Mutating a minibinder against hydrogenase maturation factor HypA

The target was the bacterial hydrogenase maturation factor HypA, with the sequence: MHELGVVIEVVKTVEKVAVEQQLTKIDTVILQIGELSSMIPRYVEQCYPAAVDGTILEGTNLKIEVLPGNALCKECNKVFNLIQNNSKCPHCGSNDFEIISGREFFIKEIVAY

The starting design was a 72-residue minibinder: QPPPRRYSFRVMLMRIPFSGDRPQLMVILRESEGDRIRLRFQEFEVPEDEVPEVRRALVEAMEEFVRRLERQ

Predicted complex (target, then binder):
Amino acid sequence: MHELGVVIEVVKTVEKVAVEQQLTKIDTVILQIGELSSMIPRYVEQCYPAAVDGTILEGTNLKIEVLPGNALCKECNKVFNLIQNNSKCPHCGSNDFEIISGREFFIKEIVAY
Amino acid sequence: QPPPRRYSFRVMLMRIPFSGDRPQLMVILRESEGDRIRLRFQEFEVPEDEVPEVRRALVEAMEEFVRRLERQ
Repeated sequence: MHELGVVIEVVKTVEKVAVEQQLTKIDTVILQIGELSSMIPRYVEQCYPAAVDGTILEGTNLKIEVLPGNALCKECNKVFNLIQNNSKCPHCGSNDFEIISGREFFIKEIVAY
Repeated sequence: QPPPRRYSFRVMLMRIPFSGDRPQLMVILRESEGDRIRLRFQEFEVPEDEVPEVRRALVEAMEEFVRRLERQ
């Protein structure tokens, strides 16, 4: 599963940060995932317990914030949400656009004690 | 009453495997309040051909900061 490998890399990054920041107990990890990302939030959540087992993140809370997938219409230069509009500009009807957001996958926040 | 909040930040230039393994300028804001620590992250993609200049700029900024401290 591609999500498991990605979550393992998240764990490695958090472990590095935890050492550098002298963290002792991590409580929560918050990820931001774009709605156009190949990483599906439900699958990331399903992989998380296995990925963190035996690591500093074992027993921590995972929260995922989904970010909007927006496109710039090349015909009228207006921004619109790609999913909500079925890949068609709601302002001029064009299907000629450039994706400008929604493919994100990154760590937003870590809460520790 | 409430414990004072303390802030620090860190800027790193690194590759992030789960973000396409591309160079990122990562800003980490650390907020400490009592025993609680919140680390907030912001990433900015750096084009591959700009990495040497960005790395140099980070080094120069740190060196200038150190020089200012030594003059106090």

Nothing here was measured, and all structures and effects on binding are computational predictions.

Mutant 1. Phe18Leu changed a binder loop residue that lay against target Val6, Glu9, Val10, Thr13, Phe105 and Ile107. The mutation was predicted to be advantageous, and the mutant became the running best. Leu18 touched only Val6, and binder Ser19 lost its hydrogen bond to the backbone of target Phe105. These reduced contacts did not explain the gain.

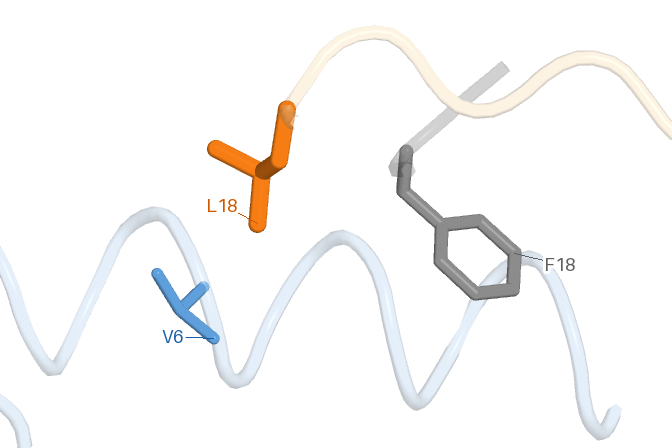
Phe18Leu near target Val6, with the old binder laid onto the new pose; close-ups show old side chains in gray, new ones in orange and target residues in blue. These views use one predicted model apiece and draw its polar contacts as dashes; the text follows the consensus of the predictions, so the two can differ.

Mutant 2. Arg10Gln replaced an arginine in the binder's first strand that rested against target Glu20 and formed a salt bridge with it. This was predicted to be damaging. Gln10 hydrogen-bonded to target Gln21 instead, while binder Ile28 and Ile37 lost contact with target Val17 and Ala112, respectively. A neutral amide, along with new contacts around the binder loop, apparently could not compensate for the charge pair.

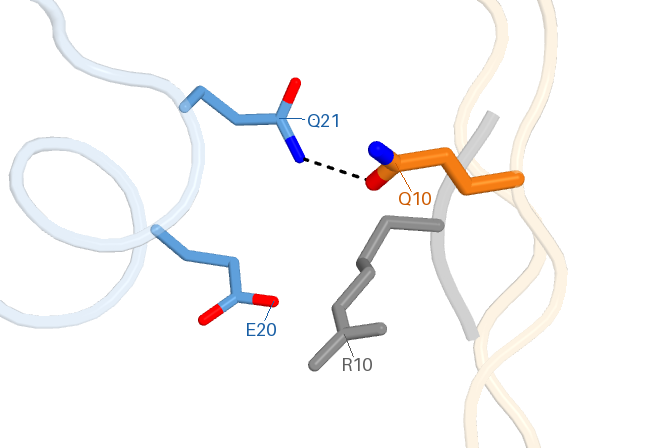
Arg10Gln with target Glu20 and Gln21.

Mutant 3. Phe41Asn/Glu43Ala altered the binder's third strand, where Phe41 contacted target Val17, Ile107, Glu109 and Ile110, and Glu43 grazed target Phe106. The pair was predicted to be severely damaging. Both new residues met Phe106, and Asn41 kept the backbone hydrogen bond to target Lys108 while adding a bond to the Ile107 backbone. Losing the ring's hydrophobic packing was a likely cause, although neither mutation was tested alone.

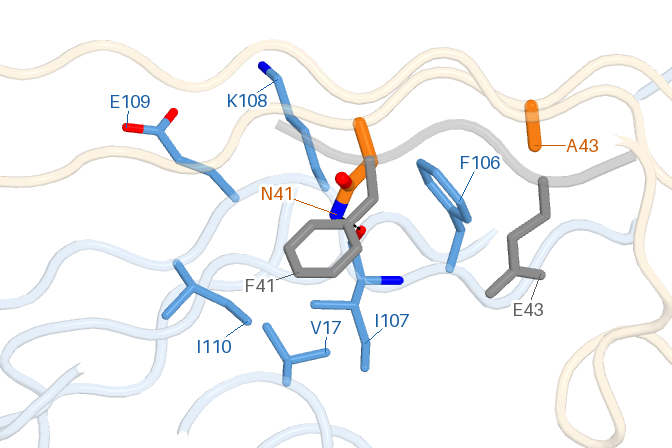
Phe41Asn/Glu43Ala with target Val17 and Phe106 through Ile110.

Mutant 4. Leu39Gln changed a third-strand residue whose side chain lay against target Gln21 and whose backbone paired with target Ile110. The prediction was of severe damage. No reliable bound arrangement emerged, so new contacts could not be assigned. A polar amide probably suited the space near target Val17, Leu23 and Ile110 poorly.

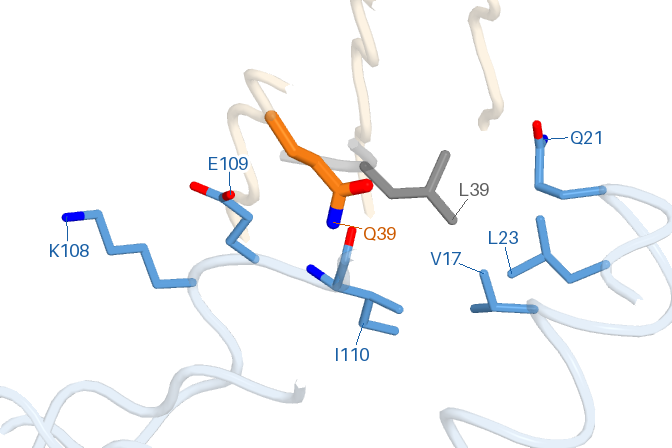
Leu39Gln laid onto the earlier design's pose, with target Val17, Gln21, Leu23 and Lys108 through Ile110.

Mutant 5. Pro17His/Ile37Phe replaced a loop proline touching target Glu9 and a third-strand isoleucine that contacted target Leu23 and Ala112, pairing with the latter's backbone. Together they were predicted to be highly damaging. The binder could not be placed with confidence. The larger ring may have crowded the end of the paired strands, but the histidine could also have contributed.

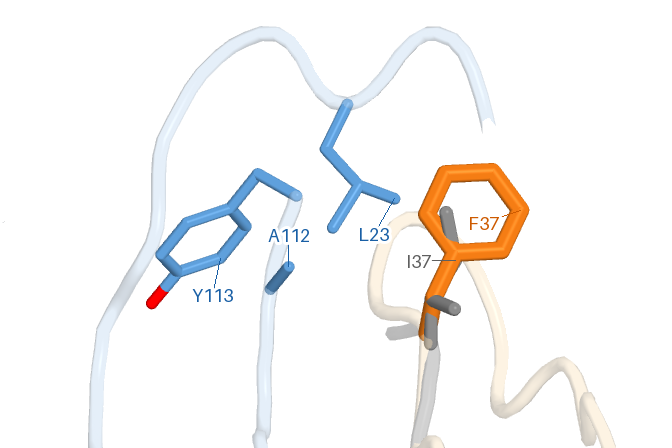
Ile37Phe with target Leu23, Ala112 and Tyr113.

Mutant 6. In Met14Leu/Arg36Tyr, the original first-strand methionine lay against target Lys16, and the third-strand arginine against target Val111 and Tyr113. This combination was predicted to be damaging. Tyr36 retained the arginine's partners, whereas Leu14 only brushed target Thr13. The shorter, branched leucine may have been unable to reach Lys16, though its effect was not separated from the tyrosine's.

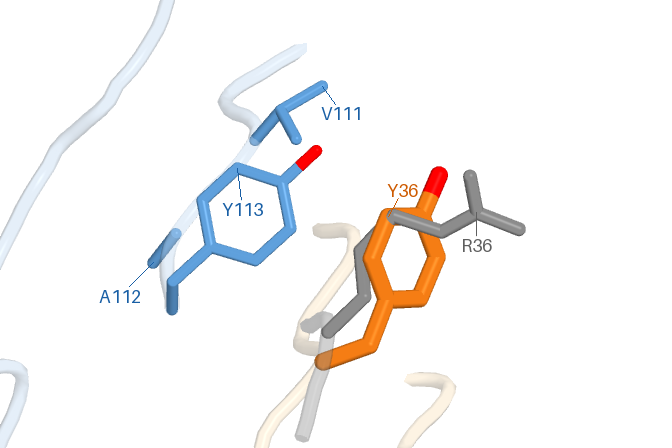
Arg36Tyr with target Val111, Ala112 and Tyr113.

Mutant 7. Arg30Tyr replaced a second-strand arginine that hydrogen-bonded to both the side chain and the backbone of target Gln21. A damaging effect was predicted. Tyr30 lay against target Val17 and Gln21 without those bonds, and binder Ile37 lost its packing against target Leu23 and Ala112. The ring seemed a poor substitute for a flexible hydrogen-bond donor at the end of the target helix.

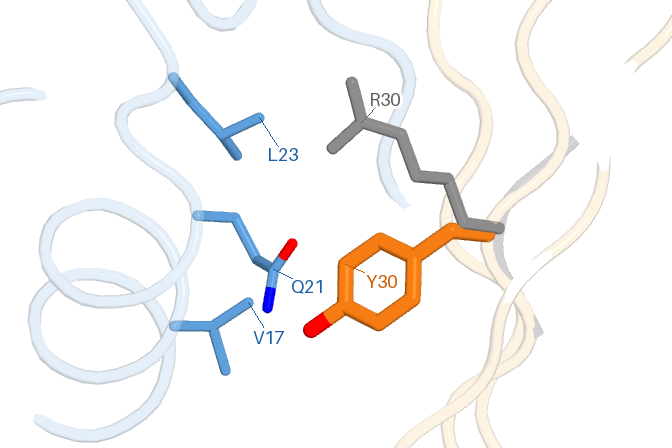
Arg30Tyr with target Val17, Gln21 and Leu23.

Mutant 8. Leu39Arg returned to the leucine that touched target Gln21 and paired with the backbone of target Ile110. It was predicted to be severely damaging. As with glutamine, the binding geometry was left uncertain. Burying a long, charged side chain in these largely nonpolar surroundings would probably be costly.

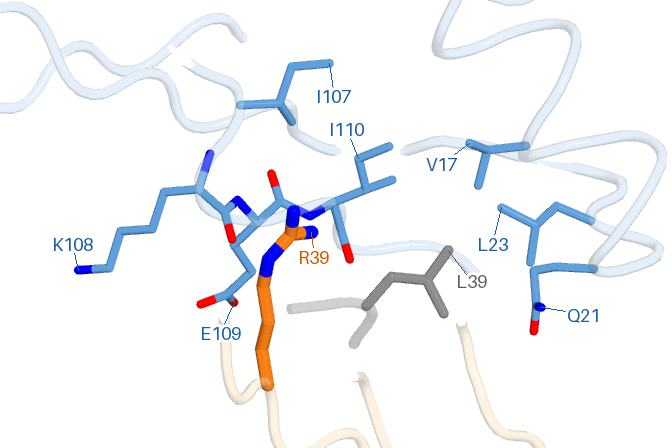
Leu39Arg laid onto the earlier design's pose, with target Val17, Gln21, Leu23 and Ile107 through Ile110.

Mutant 9. Leu18Thr/Arg40Lys changed the loop leucine touching target Val6 and a third-strand arginine salt-bridged to target Glu109. The two were predicted to be damaging in combination. Thr18 contacted target Glu9 and Val10 and made a backbone hydrogen bond to target Thr13. Lys40 still touched Glu109 but formed no salt bridge. Either the lost charge pair or the more polar loop residue could have been responsible.

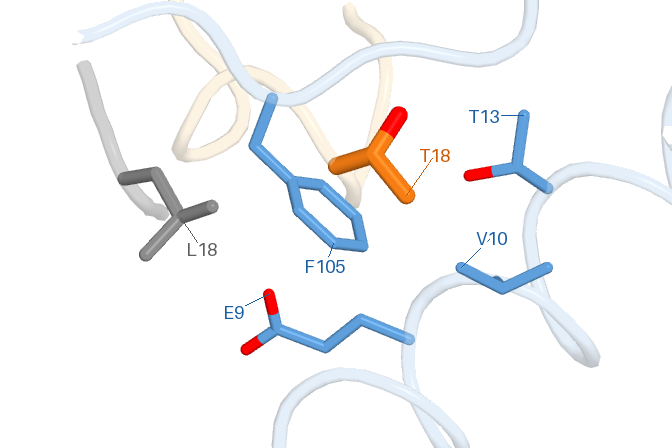
Leu18Thr with target Glu9, Val10, Thr13 and Phe105, with the old binder laid onto the new pose.

Mutant 10. Arg10Ile/Leu39Ile replaced the salt-bridge partner of target Glu20 and the leucine beside target Gln21. The result was predicted to be highly damaging. Ile10 scarcely reached Gln21, while Ile39 contacted Gln21 and target Leu23 and stayed paired with target Ile110. Binder Arg30 lost its bond to the Gln21 side chain. The missing salt bridge probably mattered, and isoleucine's branching near the backbone may have added a poor fit at position 39.

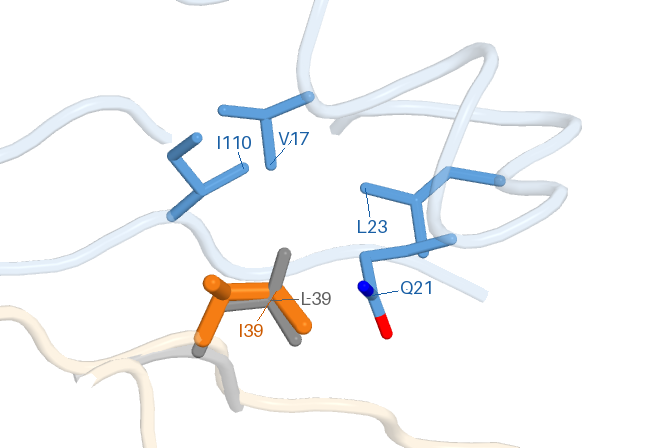
Leu39Ile with target Val17, Gln21, Leu23 and Ile110.

Mutant 11. Leu39Asn/Phe41Ile changed neighboring side chains on one face of the third strand, which between them covered target Val17, Gln21, Ile107, Glu109 and Ile110. Severe damage was predicted. No dependable complex was obtained. This was consistent with the other polar replacements of Leu39, but left the effect of Ile41 unresolved.

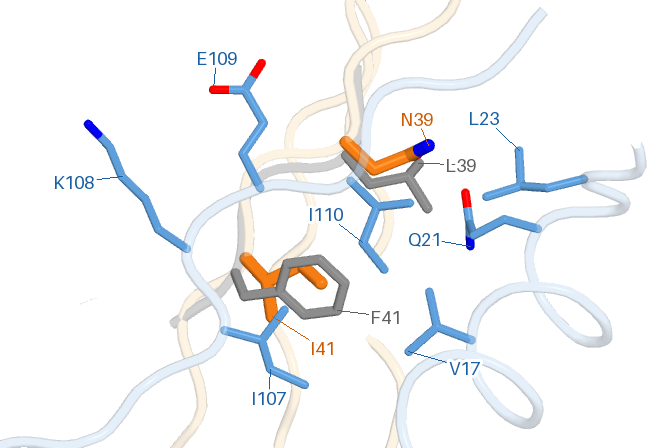
Leu39Asn/Phe41Ile with target Val17, Gln21, Leu23 and Ile107 through Ile110.

Mutant 12. Arg10Phe/Ile28Thr replaced the arginine paired with target Glu20 and a second-strand isoleucine resting against target Val17. These mutations were predicted to be damaging. Phe10 only skimmed target Gln21, and Thr28 made no persistent contact with the target. Losing the salt bridge again offered an explanation, possibly compounded by leaving Val17 less well covered.

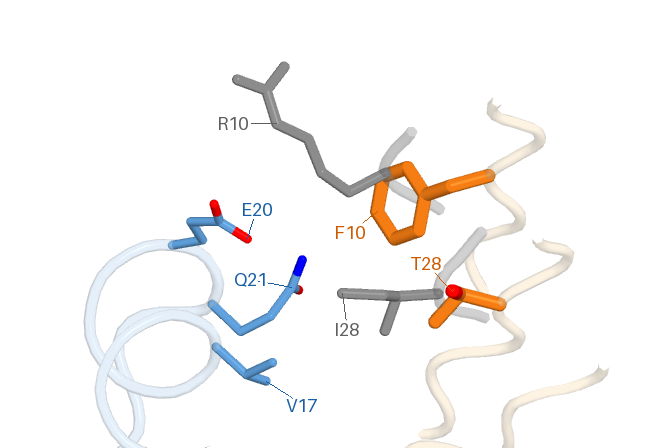
Arg10Phe/Ile28Thr with target Val17, Glu20 and Gln21.

Mutant 13. Asp35Arg reversed the charge of a loop residue in marginal contact with target Ala112 and Tyr113. It was predicted to be tolerated, with essentially no change, and was not carried forward. Arg35 was just as peripheral, suggesting that charge mattered little here. Binder Met12 lost contact with target Glu20 at no evident cost.

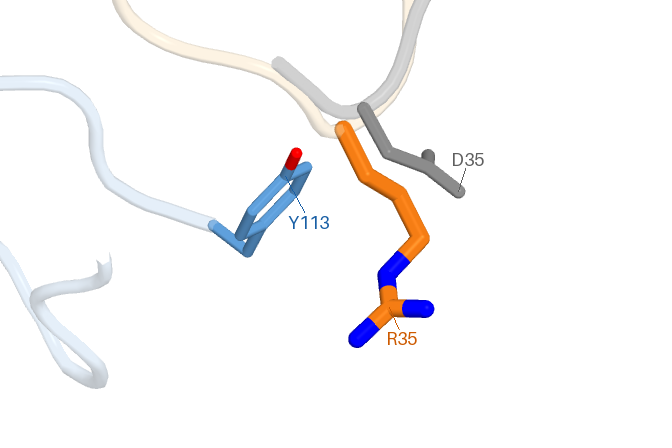
Asp35Arg with target Tyr113.

Mutant 14. Ile37Met/Phe41Asn altered the third strand where it met target Leu23 and Ala112, and where it covered target Val17, Ile107, Glu109 and Ile110. The pair was predicted to be severely damaging. The binder's position could not be established. Asn41 had also appeared in mutant 3, which cast suspicion on a polar residue there without clearing Met37.

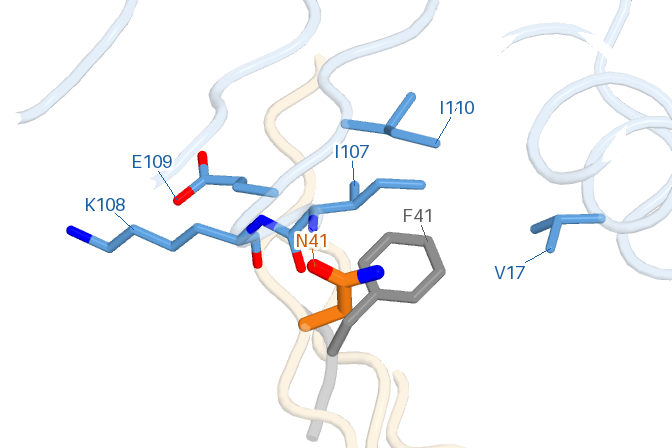
Phe41Asn laid onto the earlier design's pose, with target Val17 and Ile107 through Ile110.

Mutant 15. Pro17Gly/Phe41Leu replaced the loop proline touching target Glu9 and the ring lying against target Val17, Ile107, Glu109 and Ile110. This pair was predicted to be advantageous, and the mutant became the running best. Gly17 made no lasting target contact, while Leu41 contacted Ile107 and Ile110 and kept the backbone bond to target Lys108. Binder Leu39 gained packing against target Leu23 and Ile110, and binder Ile28 against target Gln21, although binder Arg36 left target Val111. A smaller hydrophobic residue may have let the sheet settle more snugly, but a more flexible loop could also have helped.

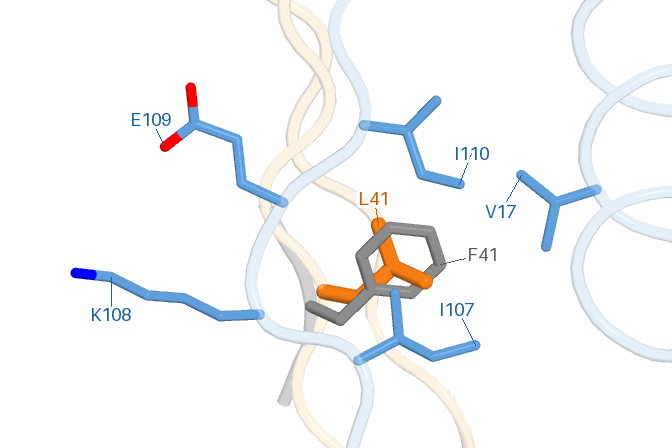
Phe41Leu with target Val17 and Ile107 through Ile110.

Mutant 16. Asp35Glu lengthened the acidic loop residue that grazed target Ala112 and Tyr113. The prediction was that it would be tolerated without appreciable change, and the running best was retained. Glu35 made the same faint contacts, again suggesting a position on the fringe of the interface.

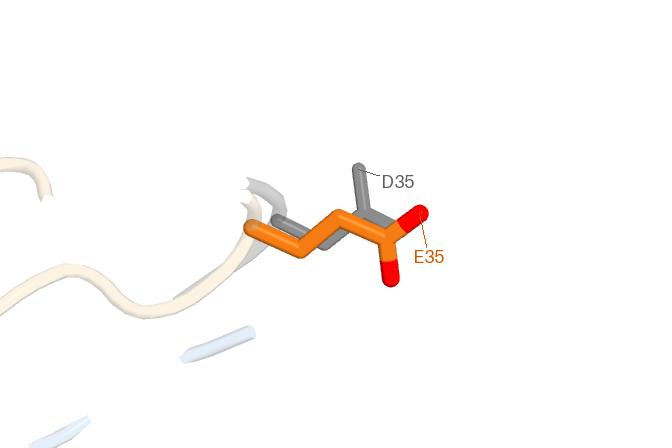
Asp35Glu, with no target residue close enough to be drawn.

The best design overall was mutant 15, carrying Pro17Gly/Phe18Leu/Phe41Leu. It was predicted to be far better than the starting design, with a confidently modelled interface. Its sequence was: QPPPRRYSFRVMLMRIGLSGDRPQLMVILRESEGDRIRLRLQEFEVPEDEVPEVRRALVEAMEEFVRRLERQ

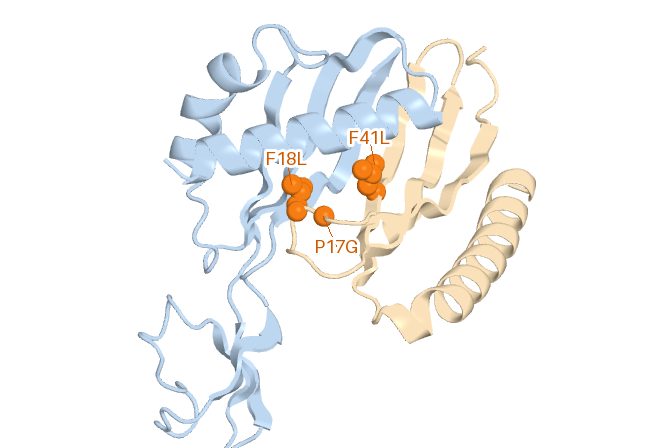
The final complex, with the target in pale blue, the binder in pale orange and side chains that differ from the start as orange spheres.

The predictions favored a binder that extended HypA's sheet, with the backbones of binder residues 37, 39 and 41 bonded to target Ala112, Ile110 and Lys108. These positions suited aliphatic side chains: Ile37 against target Leu23 and Ala112, Leu39 against target Gln21, Leu23 and Ile110, and Leu41 against target Ile107 and Ile110. Binder Ile28 added cover over target Val17. In the loop, leucine was preferred to phenylalanine at binder position 18, and finally lay against target Glu9, Val10 and Phe105.

Around this core, the predictions favored binder Arg10 for its salt bridge to target Glu20 and binder Arg30 for its hydrogen bonds to target Gln21. Binder Arg38 and Arg40 both met target Glu109, with Arg38 supplying the final salt bridge, while binder position 35 accepted either charge. The clearest things to avoid were polar or charged residues at binder position 39 and loss of the arginines at 10 and 30. Asparagine at 41 and replacements for Ile37 were also disfavored, though only on the evidence of double mutants.